Nanobody variants against a phage gp6-like head-tail connector protein

An alanine, with only a methyl group for a side chain, lay in the helical surface covered by the starting nanobody, and several binder phenylalanines gathered around it. It belonged to the target, a phage gp6-like head-tail connector protein from Eubacteriales. All structures and binding effects here were predicted by a model, and experiments might show otherwise.

Target sequence: MPIPEEYQDLVRSYCQEPEPDEADLLALNQAWDSSAAYLEGAGVSRPPVENVARTALWLGVMLPMVLDGYDQRGAQFEQGKLQDNPVFRRKLVQLKLTEPLPEEAGP

Starting nanobody: QVQLQESGGGLVQAGGSLRLSCAASGRTSGINFVGWFRQAPGKEREFVTAILVRLGTANYADSVKGRFTISRDNAKNTAYLQMNSLKPEDTAVYYCAGTLTFEFQRPSDYDYWGQGTQVTVSS

In silico complex, binder last:
């Protein structure tokens, strides 16, 4: 549910909240959890950080989604504008089509 | 408003080593990748390596894997490119670059550029 430790500073900086209070931190964690759940439901897993190219692609989708969810908590935004962004859509499609095969498990 | 300054270029014999520095100043907190590109005479600027600043993980062009290492000193806001086992084909102007995005492989992905430093590898 909460933002993984390795991404906490990045998410806070991306969302322009370097020192969030408890309410802001809760909202950031909820936006992260919702965005991660959406990507997992679309067949996109969080890549290991050592895969820099895939991590960069994943962050290029994940972070705008987190910001969108975070900003909407108390401000008016144009609905659906992120999904209409062709750069965002191309990255998301690429993530889906290139998802690594599941690790093989024993029978 | 970010300024990047390369240093450490020069002439070196094939098989030798050289270490380039990229000092960043200004409002650097939004930079996600610091990268190195190179441009040989008559060729296009090509990707060498980039480091994802907050994670410290790096990507390398195939032509330099195992020979070049990118690193960063957070306290000095400085990235380094250690170049070992240099070949005449590595001769180029090397550019440091920073991007505010998570695109890192093309020159057009980068928002800030240094002036470049010449590396010449003699045979």
């Amino acid at each position: 549910m909460p933002i993984p430790e390795e991404y906490q500073d990045l998410v806070r900086s991306y969302c322009q909240e370097p020192e969030p209070d408890e309410a802001d931190l809760l909202a950031l964690n909820q936006a992260w959890d919702s965005s991660a759940a959406y990507l997992e439901g679309a067949g996109v897993s969080r890549p290991p950080v050592e895969n820099v190219a895939r991590t960069a692609l994943w962050l290029g989708v994940m972070l705008p989604m987190v910001l969108d969810g975070y900003d909407q908590r108390g401000a008016q935004f144009e609905q659906g504008k992120l999904q209409d962004n062709p750069v965002f859509r191309r990255k998301l499609v690429q993530l889906k089509l290139t998802e690594p095969l599941p690790e093989e498990a024993g029978p | 408003q970010v300024q990047l300054q390369e240093s450490g270029g020069g002439l070196v014999q094939a098989g030798g080593s050289l270490r380039l520095s990229c000092a960043a100043s200004g409002r650097t907190s939004g930079i996600n990748f610091v990268g190195w590109f190179r441009q040989a005479p008559g060729k296009e600027r090509e990707f060498v390596t980039a480091i994802l600043v907050r994670l410290g993980t790096a990507n390398y062009a195939d032509s330099v894997k195992g020979r070049f290492t990118i690193s960063r000193d957070n306290a000095k806001n400085t990235a380094y490119l250690q170049m070992n086992s240099l070949k005449p084909e590595d001769t180029a102007v090397y550019y440091c670059a920073g991007t505010l995005t998570f695109e890192f492989q093309r020159p057009s992905d980068y928002d800030y550029w240094g002036q470049g430093t010449q590396v010449t590898v003699s045979s």

Numbering ran sequentially along each chain, with no antibody scheme. The alanine was the target's Ala56, met by Phe33 from the binder's CDR1 loop and by Phe102 and Phe104 from CDR3. CDR2 reached the target's Glu6, Tyr7, Leu10, Ser13, Val49 and Val52. Each variant carried one swap and was compared with the template, the best design up to that point.

1. Logged glutamine in place of Ser29, in CDR1. Predicted affinity for the target was about the same. Serine had only grazed the target's Ser13, and the longer glutamine did no more, suggesting that this side chain contributed little at the rim of the site. The template kept its serine.

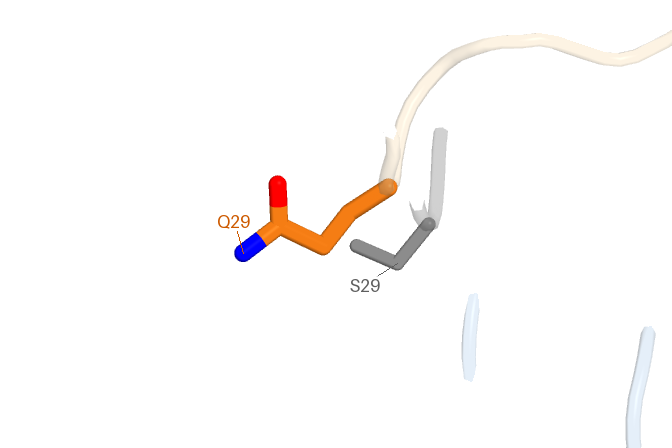
Glutamine in place of Ser29, with the old side chain gray and the new one orange; target residues are blue in these close-ups, but none was near enough to draw here. In every panel, a dashed line is a polar contact in that particular model; the description keeps to bonds found in a majority of the models.

2. With isoleucine in place of Phe102, in CDR3, the binder was expected to bind far less tightly. The phenyl ring had lain against the target's Leu10, Tyr14, Ala56, Leu59 and Leu63, and without it no reliable bound arrangement emerged. Isoleucine is also hydrophobic, but probably lacked the reach and flat face to span this patch. The swap was dropped.

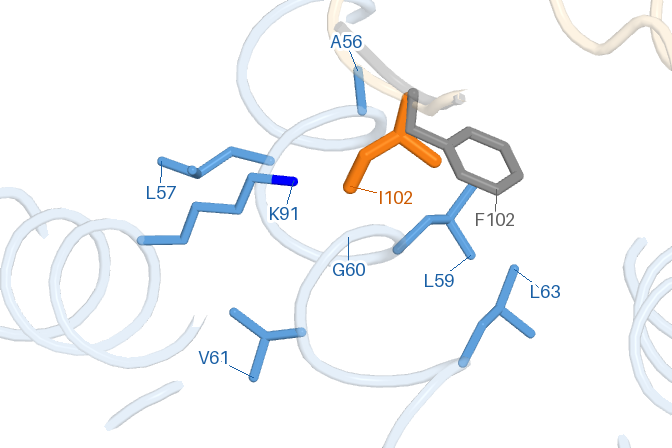
Isoleucine in place of Phe102, overlaid on the template's pose near target Ala56, Leu59, Gly60 and Leu63.

3. The variant with asparagine in place of Phe102 showed greatly diminished binding in the model. The ring's nonpolar contacts gave way to an uncertain placement of the binder. A short polar amide would cover little of the target's leucines and find few hydrogen-bond partners among them. Phe102 stayed.

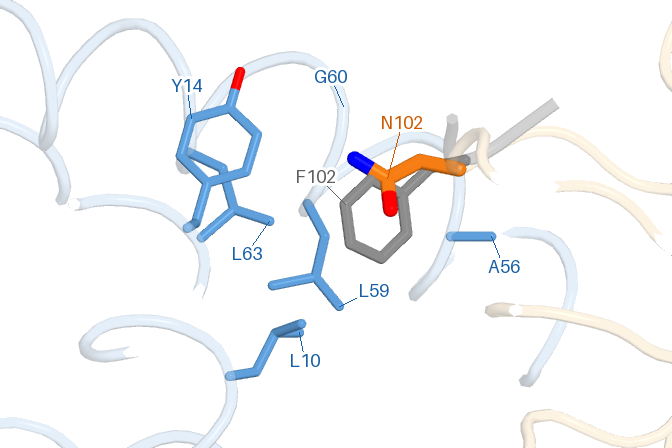
Asparagine in place of Phe102, with target Leu10, Tyr14, Ala56, Leu59 and Leu63.

4. The binder was modified with leucine in place of Phe104, in CDR3, and its predicted affinity fell steeply. Phenylalanine had covered the target's Ala53 and Ala56, whereas the variant could not be positioned with confidence. Alanines leave a shallow surface, which a flat ring may fit better than a branched chain. The template was unchanged.

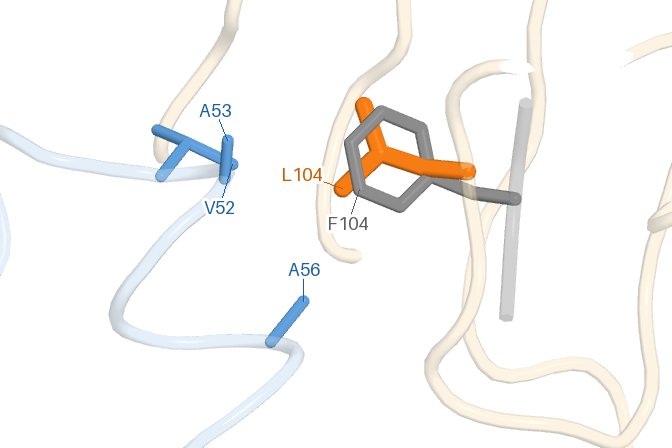
Leucine in place of Phe104, with target Val52, Ala53 and Ala56.

5. Introduced into CDR2, serine in place of Leu55 gave a severely compromised predicted affinity. Leucine had rested against the target's Glu6, Tyr7 and loop residue Val49; with serine, the complex was unresolved. The small polar side chain probably left the tyrosine and valine without a nonpolar partner. Leu55 was retained.

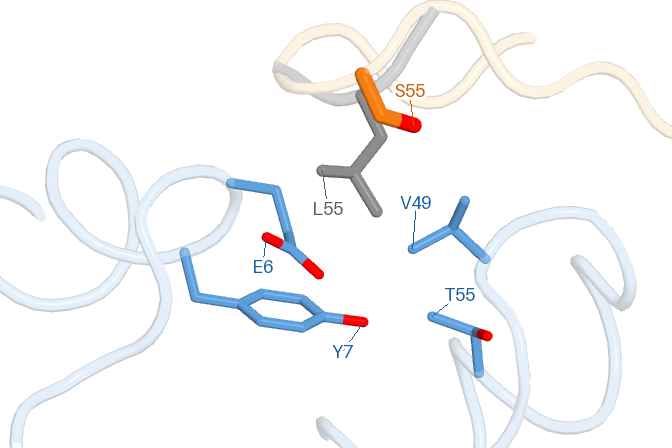
Serine in place of Leu55, overlaid on the template's pose beside target Glu6, Tyr7 and Val49.

6. Entry for aspartate in place of the binder's Asn59, in CDR2: a predicted improvement on the template. Both side chains leaned on the target's Val52, so the contact did not explain the gain. The swap added negative charge at nearly constant size, but no salt bridge appeared for it. This variant became the template, carrying Asp59 forward.

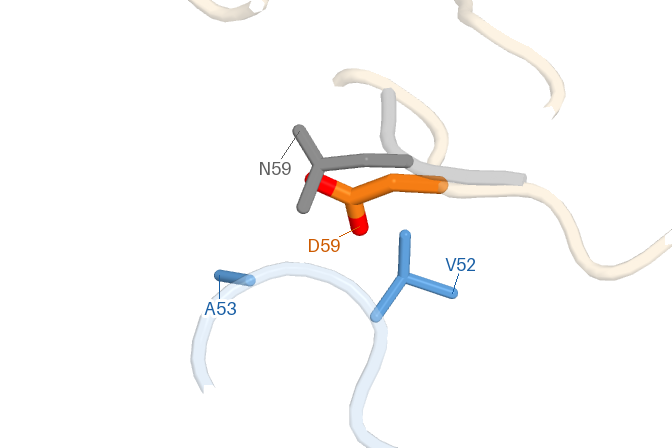
Aspartate in place of binder Asn59, with target Val52 and Ala53.

7. Logged asparagine in place of the binder's Leu52, in CDR2. Predicted affinity worsened greatly. Leucine had merely brushed the target's Thr55 and Leu59, yet the variant had no dependable binding mode. Such light contact hardly accounted for the loss; the leucine may have supported neighboring binder side chains or the loop itself. It stayed in the template.

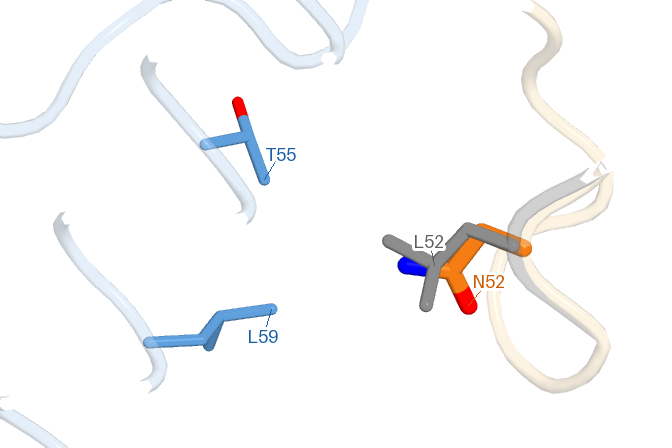
Asparagine in place of binder Leu52, overlaid on the template's pose near target Thr55 and Leu59.

8. With aspartate in place of Phe33, in CDR1, much weaker binding was expected. The ring had sat against the target's Val52 and Ala56, and its replacement left the model unsure where the binder belonged. Burying a carboxylate on this nonpolar surface would probably cost its bound water with little in return. The swap was set aside.

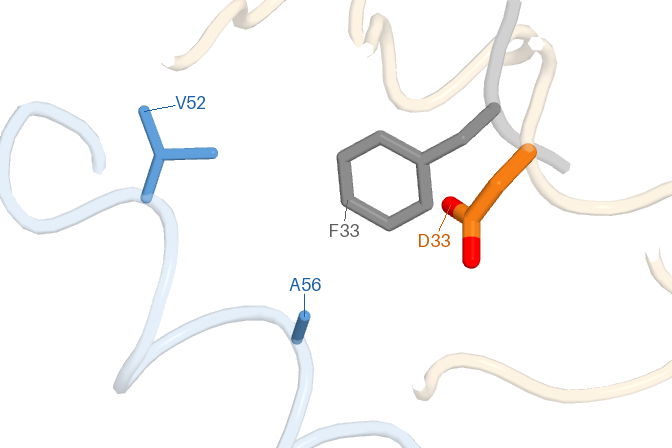
Aspartate in place of Phe33, with target Val52 and Ala56.

9. For the variant with tryptophan in place of Phe104, modelled binding was sharply diminished. In the current template, phenylalanine touched the target's Val52 as well as Ala53 and Ala56; tryptophan yielded no trustworthy complex. Since leucine had also fared badly, the position seemed to need a particular size and shape, beyond being hydrophobic or aromatic. Phe104 remained.

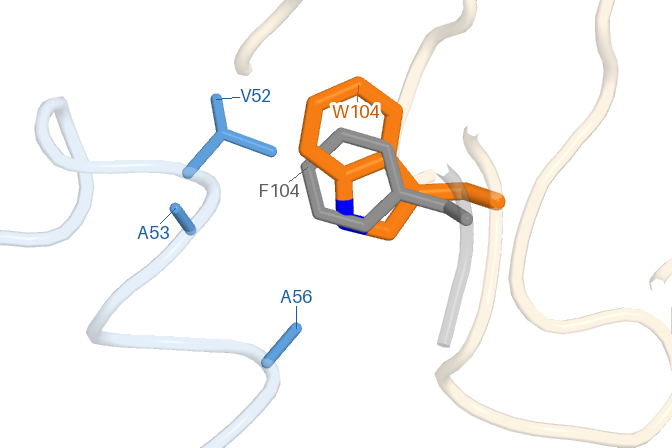
Tryptophan in place of Phe104, with target Val52, Ala53 and Ala56.

10. The binder was altered with glutamine in place of Ala58, in CDR2, and its computed affinity fell. Each residue made only glancing contact with the target's Val52. Elsewhere, the binder's Arg54 gained a salt bridge to the target's Asp9, which did not translate into a better overall prediction. The contacts left the decline unexplained, and Ala58 was kept.

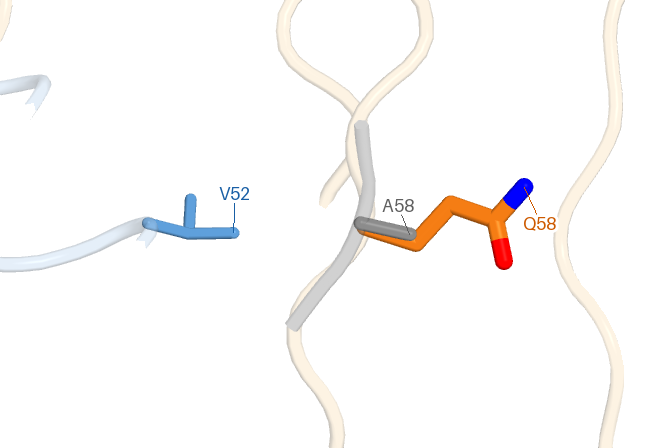
Glutamine in place of Ala58, with target Val52.

11. Introduced into CDR3, tyrosine in place of Phe102 left predicted affinity badly compromised. In this template the phenyl ring nestled against the target's Ala56, Leu59 and Leu63, but the variant found no convincing fit. Tyrosine adds only a hydroxyl, so the ring's tip probably sat where there was no room or partner for a polar group. The swap was discarded.

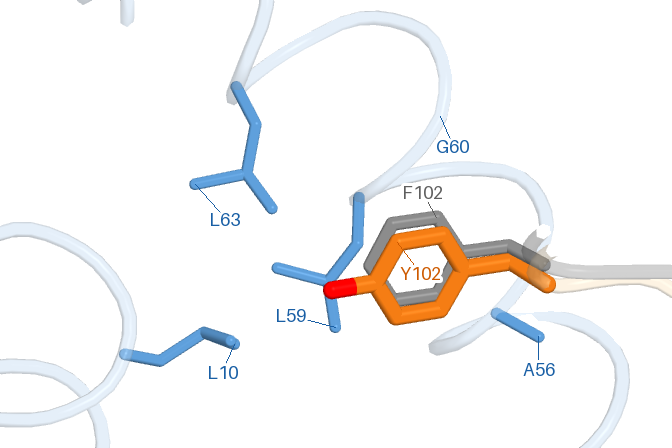
Tyrosine in place of Phe102, with target Leu10, Ala56, Leu59, Gly60 and Leu63.

12. Entry for glycine in place of Phe104: a large predicted regression from the template. The side chain that had covered the target's Val52, Ala53 and Ala56 was gone, and the binder's placement became doubtful. Glycine presumably left a gap and may also have loosened CDR3. Phenylalanine, favored over both smaller and larger replacements, stayed.

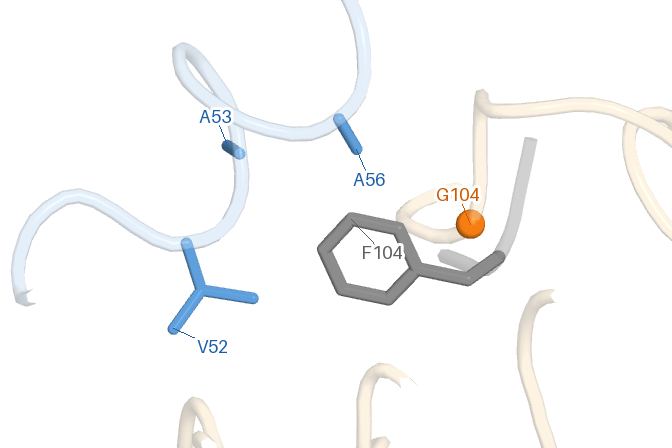
Glycine in place of Phe104, with target Val52, Ala53 and Ala56.

13. Logged valine in place of Phe102. Computed affinity was far worse. No credible complex replaced the ring's contacts with the target's Ala56, Leu59 and Leu63. Like isoleucine, valine branches close to the backbone, and it likely fell short of the surface the ring had filled. The template stood.

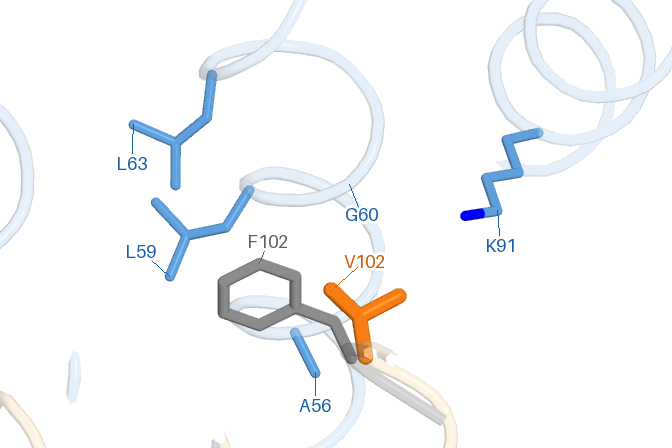
Valine in place of Phe102, overlaid on the template's pose near target Ala56, Leu59, Gly60 and Leu63.

14. With tyrosine in place of Arg54, in CDR2, the binder was expected to bind more tightly. Arginine had lain along the target's Leu10 and hydrogen-bonded to Ser13. Tyrosine kept both interactions and also fitted closely against Asp9 and Ser13. A rigid ring with a polar tip seemed to suit this partly polar stretch of helix better than a flexible charged chain. Tyr54 joined Asp59 in the new template.

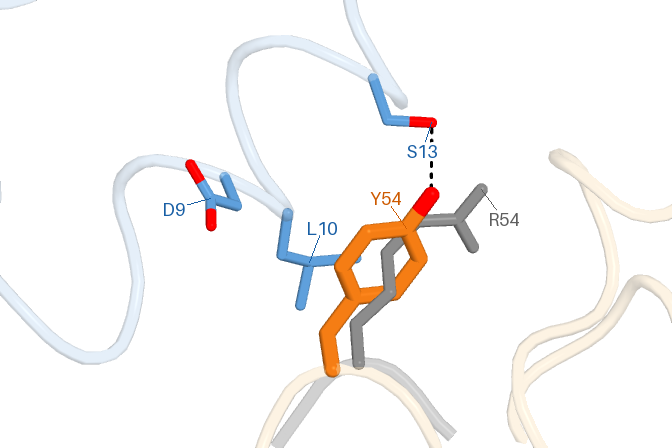
Tyrosine in place of Arg54, with target Asp9, Leu10 and Ser13.

15. The variant with tryptophan in place of Phe102 showed diminished predicted binding. The larger ring kept phenylalanine's contacts with the target's Leu10, Ala56, Leu59 and Leu63 and added Gly60. However, the binder's Tyr54 lost its contacts with the target's Asp9 and Ser13, including the hydrogen bond. Tryptophan apparently covered the patch, making this the mildest loss at the position, but its bulk may have shifted the binder. Phe102 was retained.

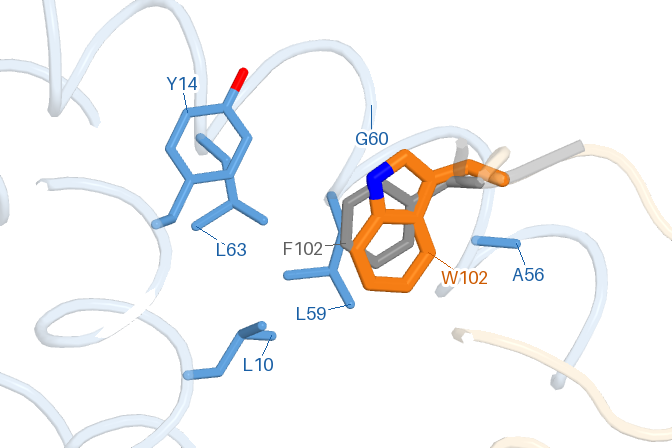
Tryptophan in place of Phe102, with target Leu10, Tyr14, Ala56, Leu59, Gly60 and Leu63.

16. The binder was modified with asparagine in place of Tyr54, and its predicted affinity dropped heavily. Contact with the target's Leu10 survived, but those with Asp9 and Ser13 disappeared, along with the hydrogen bond. Asparagine can form such bonds, yet was probably too short to reach the serine as arginine and tyrosine had. Tyr54 stayed.

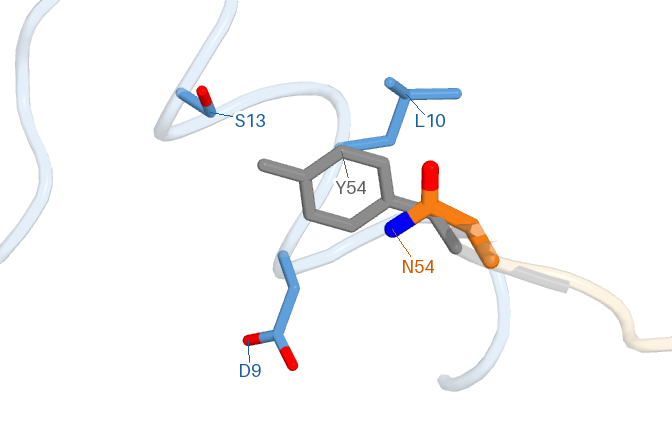
Asparagine in place of Tyr54, with target Asp9, Leu10 and Ser13.

17. Introduced into CDR2, leucine in place of Tyr54 gave a much poorer modelled affinity. It too held only the target's Leu10, giving up Asp9 and Ser13. With short polar and nonpolar side chains faring alike, the position appeared to need both length and a hydrogen-bonding tip. The swap was not carried forward.

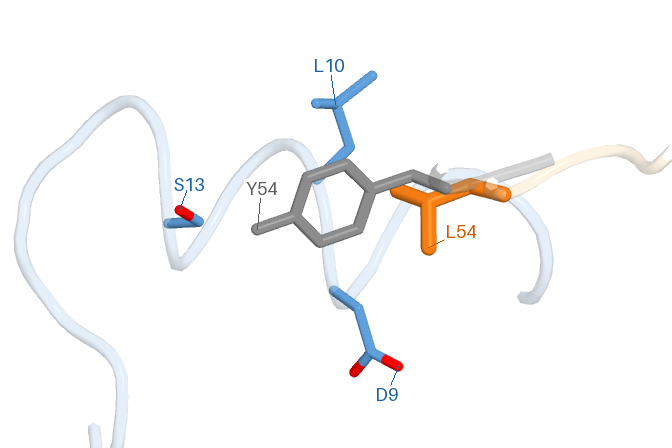
Leucine in place of Tyr54, with target Asp9, Leu10 and Ser13.

18. Entry for tyrosine in place of Asn32, in CDR1: a computed improvement on the template. Asparagine had scarcely reached the target's Leu10, while tyrosine settled against both Leu10 and Tyr14. The ring probably buried nonpolar surface that the small amide had left uncovered. This variant became the template.

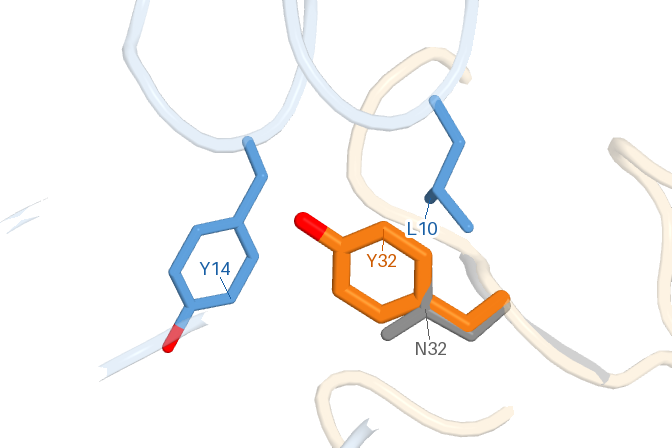
Tyrosine in place of Asn32, with target Leu10 and Tyr14.

The best design overall combined Tyr32, Tyr54 and Asp59. It was predicted to bind far better than the starting nanobody, and its interface was modelled with confidence.

Final sequence: QVQLQESGGGLVQAGGSLRLSCAASGRTSGIYFVGWFRQAPGKEREFVTAILVYLGTADYADSVKGRFTISRDNAKNTAYLQMNSLKPEDTAVYYCAGTLTFEFQRPSDYDYWGQGTQVTVSS

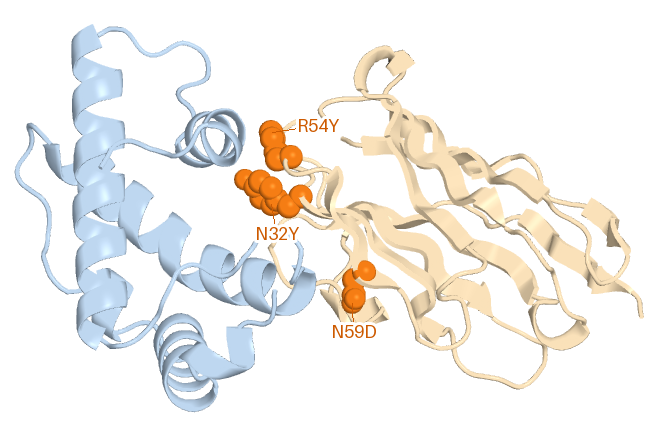
The whole final complex, with the target pale blue, the binder pale orange and the side chains that differ from the start as orange spheres.

The predictions favored a binder that covered the target's nonpolar helical surface with closely fitting rings. Binder position 102 called for phenylalanine against the target's Leu10, Tyr14, Ala56, Leu59 and Leu63, and position 104 for another over Val52, Ala53 and Ala56. Every replacement tried at either lowered predicted affinity. The binder's Phe33, Leu52 and Leu55 were each favored over the single smaller, polar alternative tested.

Toward the target's Asp9, Leu10, Ser13 and Tyr14, the predictions favored tyrosines: one at binder position 54, long enough to hydrogen-bond to Ser13, and one at 32 to cover Leu10 and Tyr14. Aspartate was preferred at binder position 59 and alanine at 58, for reasons the contacts did not reveal. Position 29, whose backbone hydrogen-bonded to the target's Ser13 in the final design, had tolerated glutamine. The binder's Thr57 against target Val49 and its Glu103 salt bridge to target Lys91 were present at start and finish, but went untested.

The swaps to avoid, by these predictions, were those that put small polar or charged groups at the nonpolar contacts, shortened position 54, or changed the size or shape of either CDR3 phenylalanine.